The target is a SnoaL-like domain-containing protein from Actinomycetes.

Target sequence: MTAPARTDAPLGTAGPARPASWQVQAEVQDFYARQMRLLDEGRAEEWAETFTEDGVFAQNVKPEPWRGRAEIAARMRVGLDRLAARPVTRRHWLGMLIVDEGEEPGTWRCRFYALVFEVPDGGDPRPHLSAPGEDLLVRGEDGRLRIRHRLVEHDGAV

Starting nanobody, numbered sequentially along the chain: QVQLQESGGGLVQPGGSLRLSCTASESISSLYSMGWYRQISGKERELVARIIMGSGETDYSDSVKGRFTITRDNTKNTVYLQMNSLKRGDTAVYYCNADKPGVFGFYEIWGQGTQVTVSS

The predicted pose of the binder on its target:
Amino acid sequence: MTAPARTDAPLGTAGPARPASWQVQAEVQDFYARQMRLLDEGRAEEWAETFTEDGVFAQNVKPEPWRGRAEIAARMRVGLDRLAARPVTRRHWLGMLIVDEGEEPGTWRCRFYALVFEVPDGGDPRPHLSAPGEDLLVRGEDGRLRIRHRLVEHDGAV
Amino acid sequence: QVQLQESGGGLVQPGGSLRLSCTASESISSLYSMGWYRQISGKERELVARIIMGSGETDYSDSVKGRFTITRDNTKNTVYLQMNSLKRGDTAVYYCNADKPGVFGFYEIWGQGTQVTVSS
């Protein structure tokens, strides 16, 4: 009862990115679709549950990252309440996904373009914002994907 | 990144008037809101006046209602705070503030502040 040894893997080198299996890629797409629906429906606390308890959400337009699920929820609640006061619907799309295996088992690195459409009351949908982003995704013991680290870099920011 | 430049602060006697200006480095029609906060020495920053760019709706703290008026000039990318009937309690550093929609939520942009001193 012997498994083949993997003696030829380069030690400590960053090899070429290894794409996730097609099943994981589909799972990540579904995860983002559900996550964006929570955000667009104003469900800040449920949206924050898609982060790990120690999750980090960094944006280049913020002076400090948000650290931990509780802070992420509280700060997003403020933002979503402001959006709800506007006569505009926002819809988030995360697309152009590049999902690669992470360095640890059960982790993945996903790069995406975020696209936000706005639909003014009585008006037509229009593109509003786009930004690249990158997530470190992990699978918990409960089998669910969660974000351990999200970075979003808004265009035109320093 | 949007930058905000305040001007118009200074020393004024009680009952006097000042007009503050805040000019943005990009079109203010792209912002969610602009406004003014103030920090009275020893206290936390508090809202003074705000205008929502999409609707034109304004919001004032109770302490300035009827005395202060916020307006905008989209062609100059500038928001103004007209401060009339000034009182000693209005002495503070006044900060221009803007909220810009981000991909996820909003983020705030602050000016450097301008001092208003009401003293006889």

All structures and binding outcomes here are computed predictions, not measurements.

The first variant puts p.Tyr32Gln in the binder's CDR1 and p.Phe106Tyr in its CDR3, and scores level with the starting design, which remains the baseline. Gln32 keeps the old tyrosine's hydrogen bond to the backbone of target Arg82. Tyr106 adds packing against target Val78 and Gly79, with no net benefit.

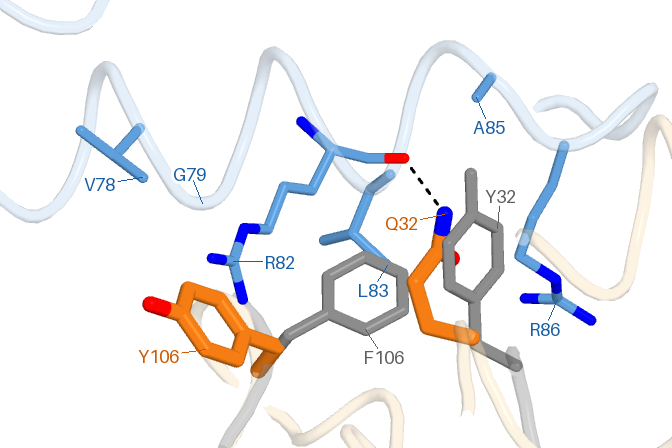
Close-up of p.Tyr32Gln and p.Phe106Tyr near target Gly79, Arg82 and Arg86, with old side chains gray, new ones orange and target residues blue. Each close-up shows one of several predicted models, with close polar atoms joined by dashes; only those that persist from model to model count as bonds in the text.

With p.Tyr32Arg and p.Phe106Met, the design scores far below the baseline. The model cannot place it reliably, so the explanation is an inference: both rings near target Arg82 are gone, and the new arginine may be repelled by target Arg82 and Arg86.

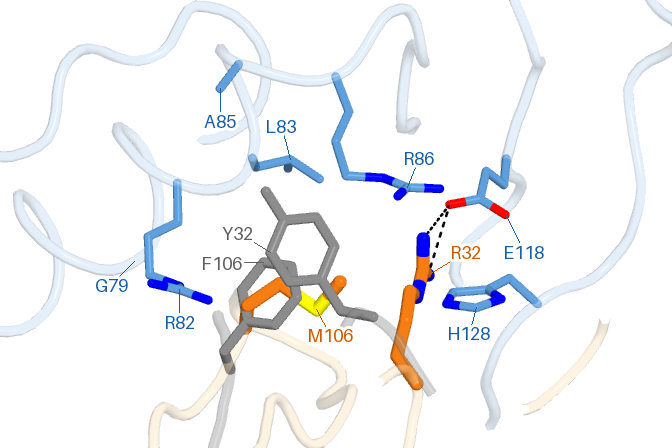
p.Tyr32Arg and p.Phe106Met with target Arg82 and Arg86.

The CDR3 pair p.Gly102Gln and p.Val103Asp scores far below the baseline, with no dependable binding mode. Binder Val103 lay against target Val116 and His154, where burying a carboxylate would probably be costly.

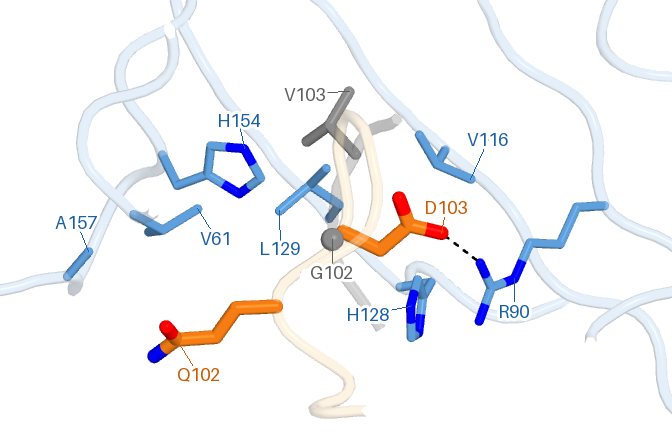
p.Gly102Gln and p.Val103Asp with target Arg90, Val116 and His154.

Combining p.Pro101Glu with p.Phe106Tyr scores above the baseline. Where proline only rested on target His128, Glu101 hydrogen-bonds to it, forms a salt bridge with target Arg90 and touches Leu129. Tyr106 lies against target Gly79 and Arg82, while binder residues 102 and 103 lose their backbone bonds to Arg90. Since Tyr106 brought no gain alongside Gln32, the glutamate is the likelier contributor, though it is not tested alone. Both substitutions enter the baseline.

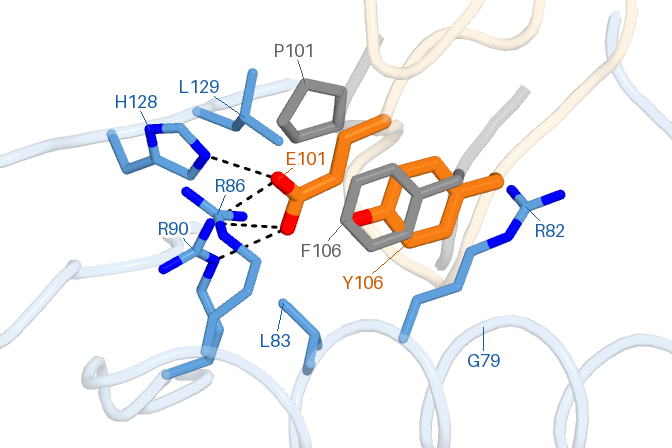
p.Pro101Glu and p.Phe106Tyr with target Arg82, Arg90 and His128.

Next come p.Glu101Met and p.Gly102Tyr, which score far below this baseline. Methionine still touches target Arg90 and His128 but cannot supply the salt bridge or hydrogen bond. Tyr102 reaches target Val61, Lys62 and His154, and the binder shifts position. The added packing apparently cannot repay these changes.

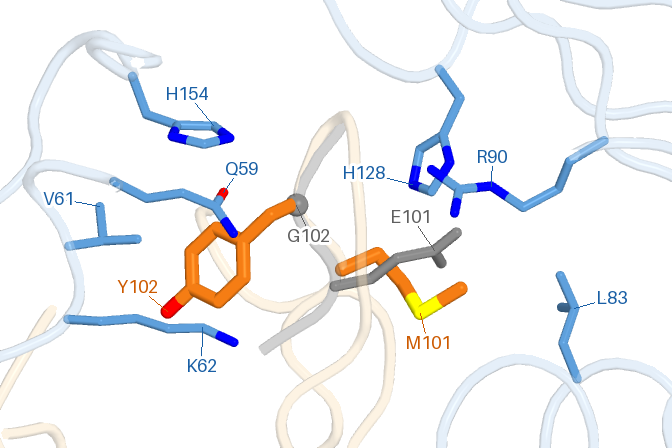
p.Glu101Met and p.Gly102Tyr with target Val61, Arg90 and His128.

A variant carrying p.Val103Trp and p.Tyr107Asn scores far below the baseline, and its placement is uncertain. Binder Val103 was nestled among target strand residues including Ala114, Val116 and Val152, a space probably too tight for tryptophan. Asparagine also removes the ring that covered target Gln59, Val61, Lys62 and His154.

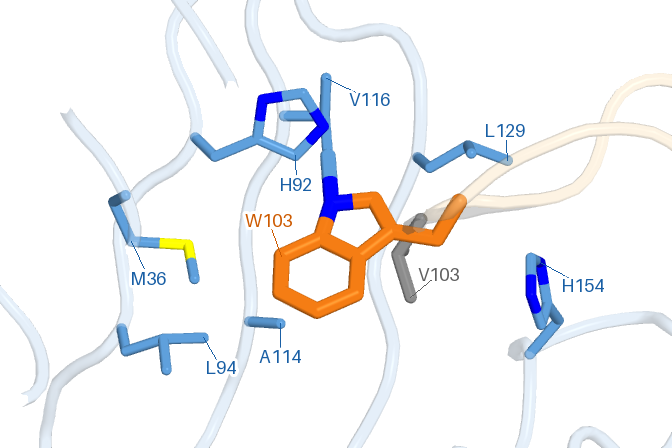
p.Val103Trp with target Ala114, Val116 and Leu129.

Together, p.Tyr32Asp and p.Gly102Trp score below the baseline. Asp32 gives up packing on target Arg82 and only grazes Arg86. Trp102 finds target Val61, His154 and Ala157, but neighbouring Val103 loses target Ala114 and Val152, suggesting that bulk here pulls the loop from its seat.

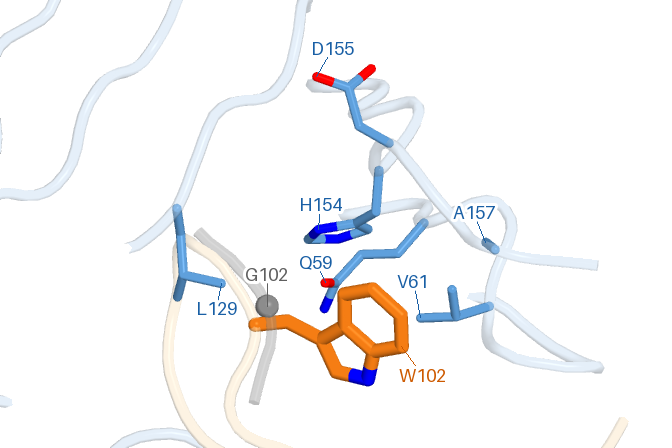
p.Gly102Trp with target Val61, His154 and Ala157.

The substitutions p.Tyr32Gln and p.Ile109Glu give a design that scores below the baseline. Glu109 makes a salt bridge with target Lys62, where isoleucine had no stable partner, but binder residues 32 and 106 both stop packing on target Arg82. Gln32 was tolerated in the starting design, so its effect may depend on context.

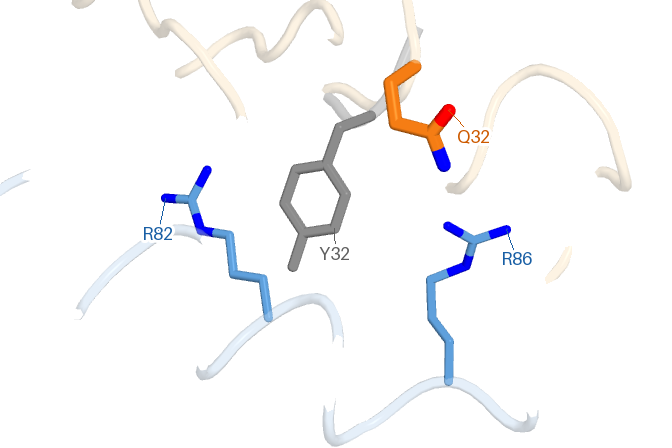
p.Tyr32Gln with target Arg82 and Arg86.

Introducing p.Glu101Asn and p.Val103Ala scores far below the baseline and yields no trustworthy complex. Asparagine lacks the charge that paired with target Arg90, and alanine probably underfills the valine's hydrophobic niche.

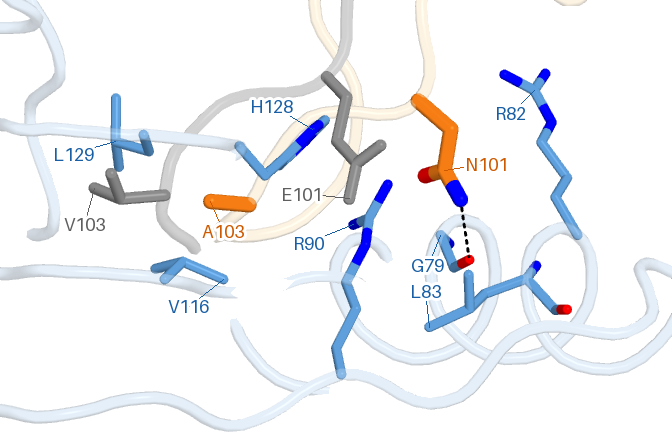
p.Glu101Asn and p.Val103Ala with target Arg90, Val116 and His128.

With p.Tyr32Trp and p.Tyr106Glu, the variant scores far below the baseline. Trp32 packs on target Arg86 instead of Arg82, while Glu106 trades packing on target Gly79 and Arg82 for a salt bridge to Arg82. Charge pairing may be a poor replacement for nonpolar cover on this helix.

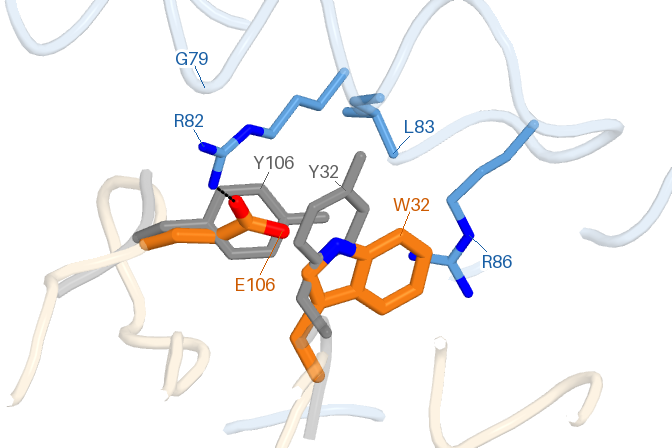
p.Tyr32Trp and p.Tyr106Glu with target Gly79, Arg82 and Arg86.

Replacing two CDR3 glycines, through p.Gly102Pro and p.Gly105Arg, scores far below the baseline, with no reliable pose. The glycines only brushed target Leu129 and Met76, so lost contacts explain little. Proline may distort the loop, and arginine adds positive charge near a basic surface.

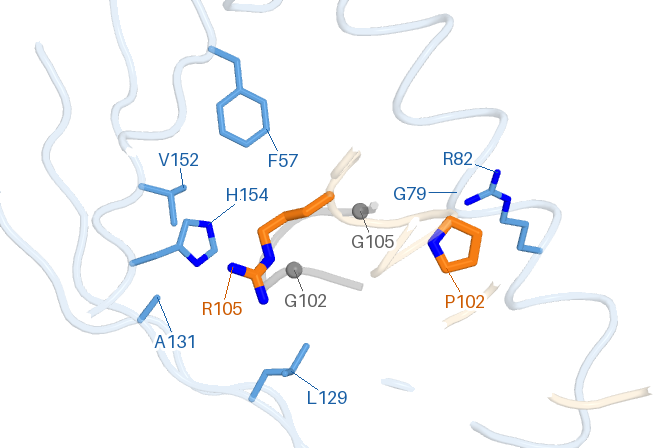
p.Gly102Pro and p.Gly105Arg, overlaid on the baseline's pose, with target Arg82, Leu129 and His154.

The pair p.Asp99Asn and p.Glu101Arg scores far below the baseline, and the model settles on no clear complex. The acids that paired with target Arg82 and Arg90 are both removed, and Arg101 would presumably face a like charge.

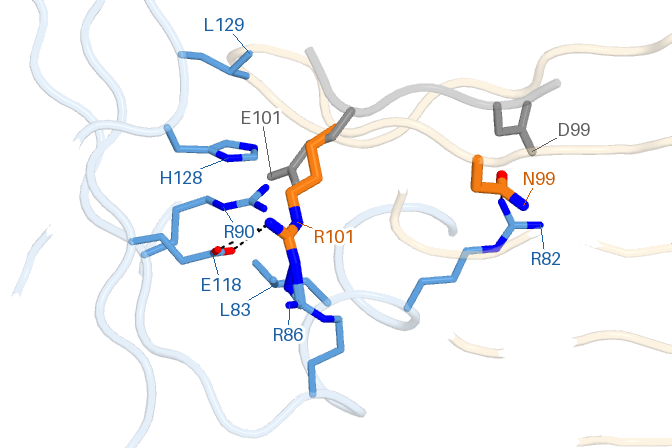
p.Asp99Asn and p.Glu101Arg with target Arg82, Arg90 and His128.

A design with p.Tyr32Ala and p.Val103Asp scores far below the baseline and cannot be positioned with confidence. Alanine removes the ring from target Arg82. Aspartate at binder position 103 has now accompanied a steep drop with different partners, consistent with a site that needs a nonpolar occupant.

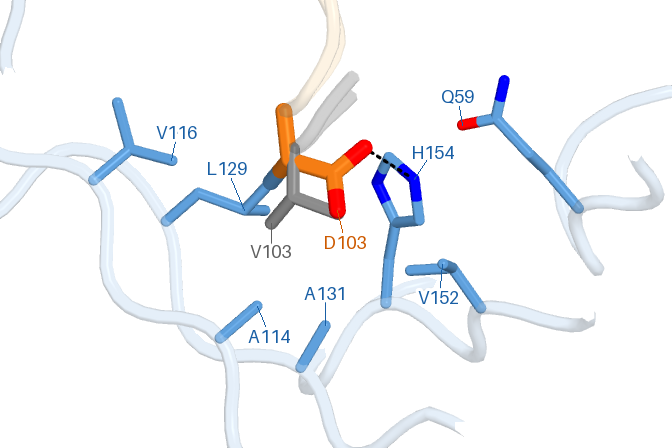
p.Val103Asp with target Ala114, Val116 and Val152.

Pairing p.Glu101Arg with p.Tyr106His scores far below the baseline, again leaving the pose unresolved. Binder Asp99 is intact this time, which strengthens the suspicion that reversing the charge beside target Arg90 is harmful. Histidine may also cover target Gly79 and Arg82 less well than tyrosine.

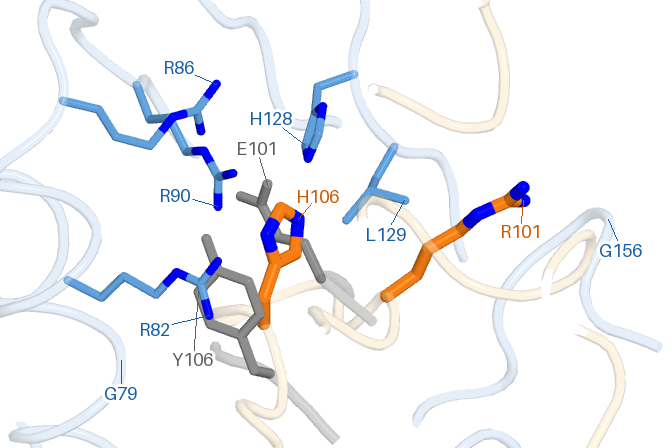
p.Glu101Arg and p.Tyr106His with target Gly79, Arg82 and Arg90.

The variant with p.Asp99Tyr and p.Gly105Asp scores about even with the baseline and is not carried forward. Tyr99 replaces the salt bridge to target Arg82 with packing. Asp105 gains a salt bridge to target Lys62 and a hydrogen bond to Gln59, while binder Phe104 loses target Leu94 and Phe112. Gains and losses may cancel.

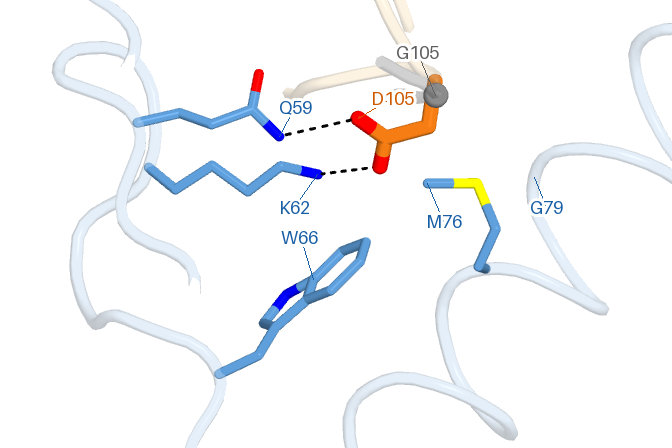
p.Gly105Asp with target Gln59, Lys62 and Trp66.

Making p.Tyr106Phe and p.Tyr107Ser scores below the baseline. Phe106 stays on the target helix, touching Gly79 and now Leu83 in place of Arg82. Ser107 keeps target Val61 and Lys62 but loses Gln59 and His154, so its smaller surface is a plausible cause.

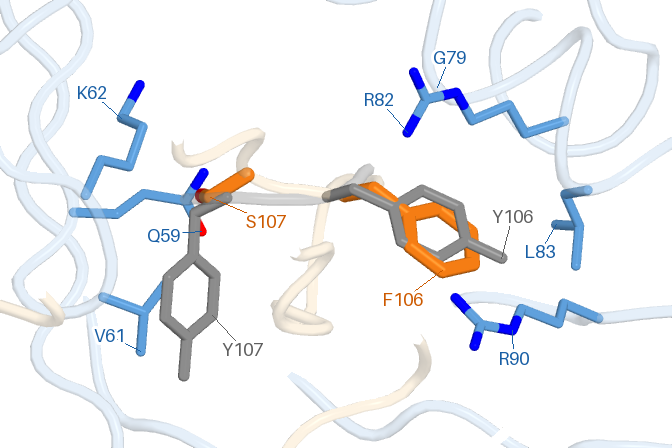
p.Tyr106Phe and p.Tyr107Ser with target Gln59, Val61 and Leu83.

Next, p.Tyr32Phe and the CDR2 substitution p.Ile52Asp score above the baseline. Phe32 keeps target Arg82 and adds Leu83, a suitably nonpolar partner. Asp52 only skims Arg82, although its charge may suit this basic patch better than isoleucine, which made no lasting contact. Binder Tyr106 meanwhile leaves Arg82 for target Gln59 and Trp66. The effects cannot be separated, and both substitutions are retained.

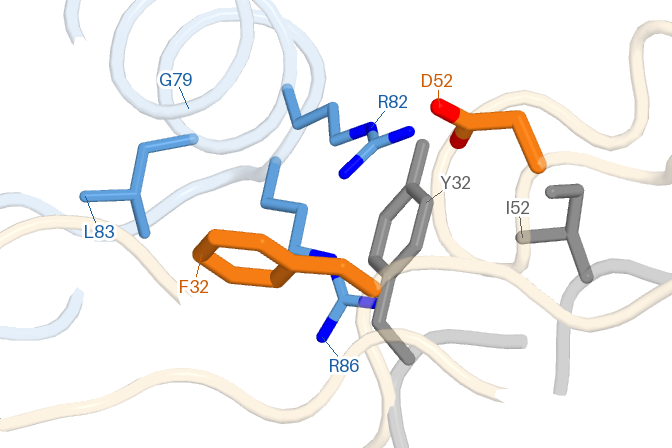
p.Tyr32Phe and p.Ile52Asp with target Arg82, Leu83 and Arg86.

With p.Leu31Val in CDR1 and p.Tyr106Leu, the design scores above the baseline. Binder residue 31 goes from grazing target Arg86 to having no regular contact. Leu106 gives up the tyrosine's contacts with target Gln59, Trp66, Arg75 and Val78 and settles against Gly79, Arg82 and Leu83, while framework Tyr37 gains a hydrogen bond to Arg82. A compact hydrophobic side chain may fit this helix better, though Val31 could contribute indirectly. Both are kept.

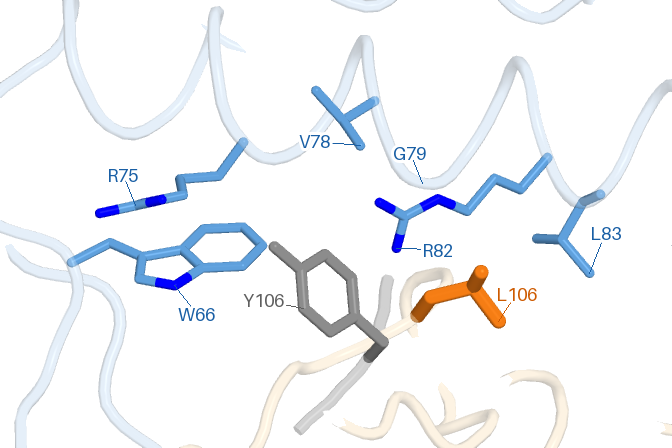
p.Tyr106Leu with target Gly79, Arg82 and Leu83.

This design is the best overall. It scores far above the start, with a confidently predicted interface, and carries p.Leu31Val, p.Tyr32Phe, p.Ile52Asp, p.Pro101Glu and p.Phe106Leu.

Final sequence: QVQLQESGGGLVQPGGSLRLSCTASESISSVFSMGWYRQISGKERELVARIDMGSGETDYSDSVKGRFTITRDNTKNTVYLQMNSLKRGDTAVYYCNADKEGVFGLYEIWGQGTQVTVSS

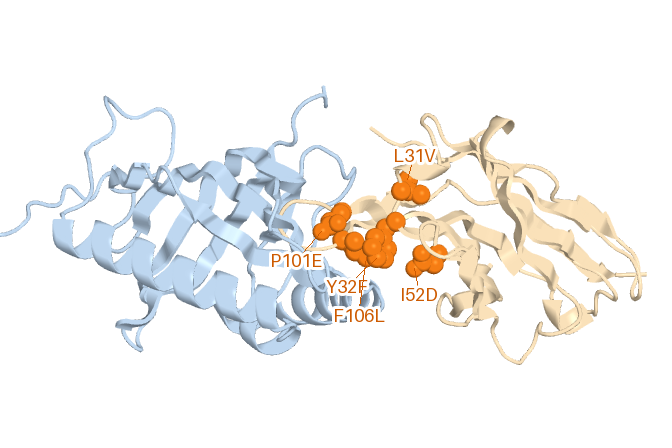
The final complex, with the target pale blue, the binder pale orange and side chains that differ from the start as orange spheres.

The predictions favor a hydrophobic CDR3 tip flanked by acids. Binder Val103 fits among target Ala114, Val116 and Val152, and its backbone hydrogen-bonds to His92. Binder Phe104, never varied, sits against target Met36, Leu39, Trp47 and Phe57. Binder Phe32 and Leu106 cover the target helix at Arg82 and Leu83, while binder Tyr107 lies over target Gln59, Val61 and Lys62.

Around these, binder Glu101 pairs with target Arg90 and His128, binder Asp52 with target Arg86, and binder Asp99 and Glu108 with target Arg82, although Asp99 appears replaceable when Asp105 is present.

Since every variant changes two residues, the cautions are inferences. The predictions argue against adding arginine near this basic surface, losing the acid at binder position 101, replacing Gly102, resizing or charging Val103, and shrinking Tyr107. They also disfavor buying a new salt bridge at the expense of packing on the target's Arg82 helix.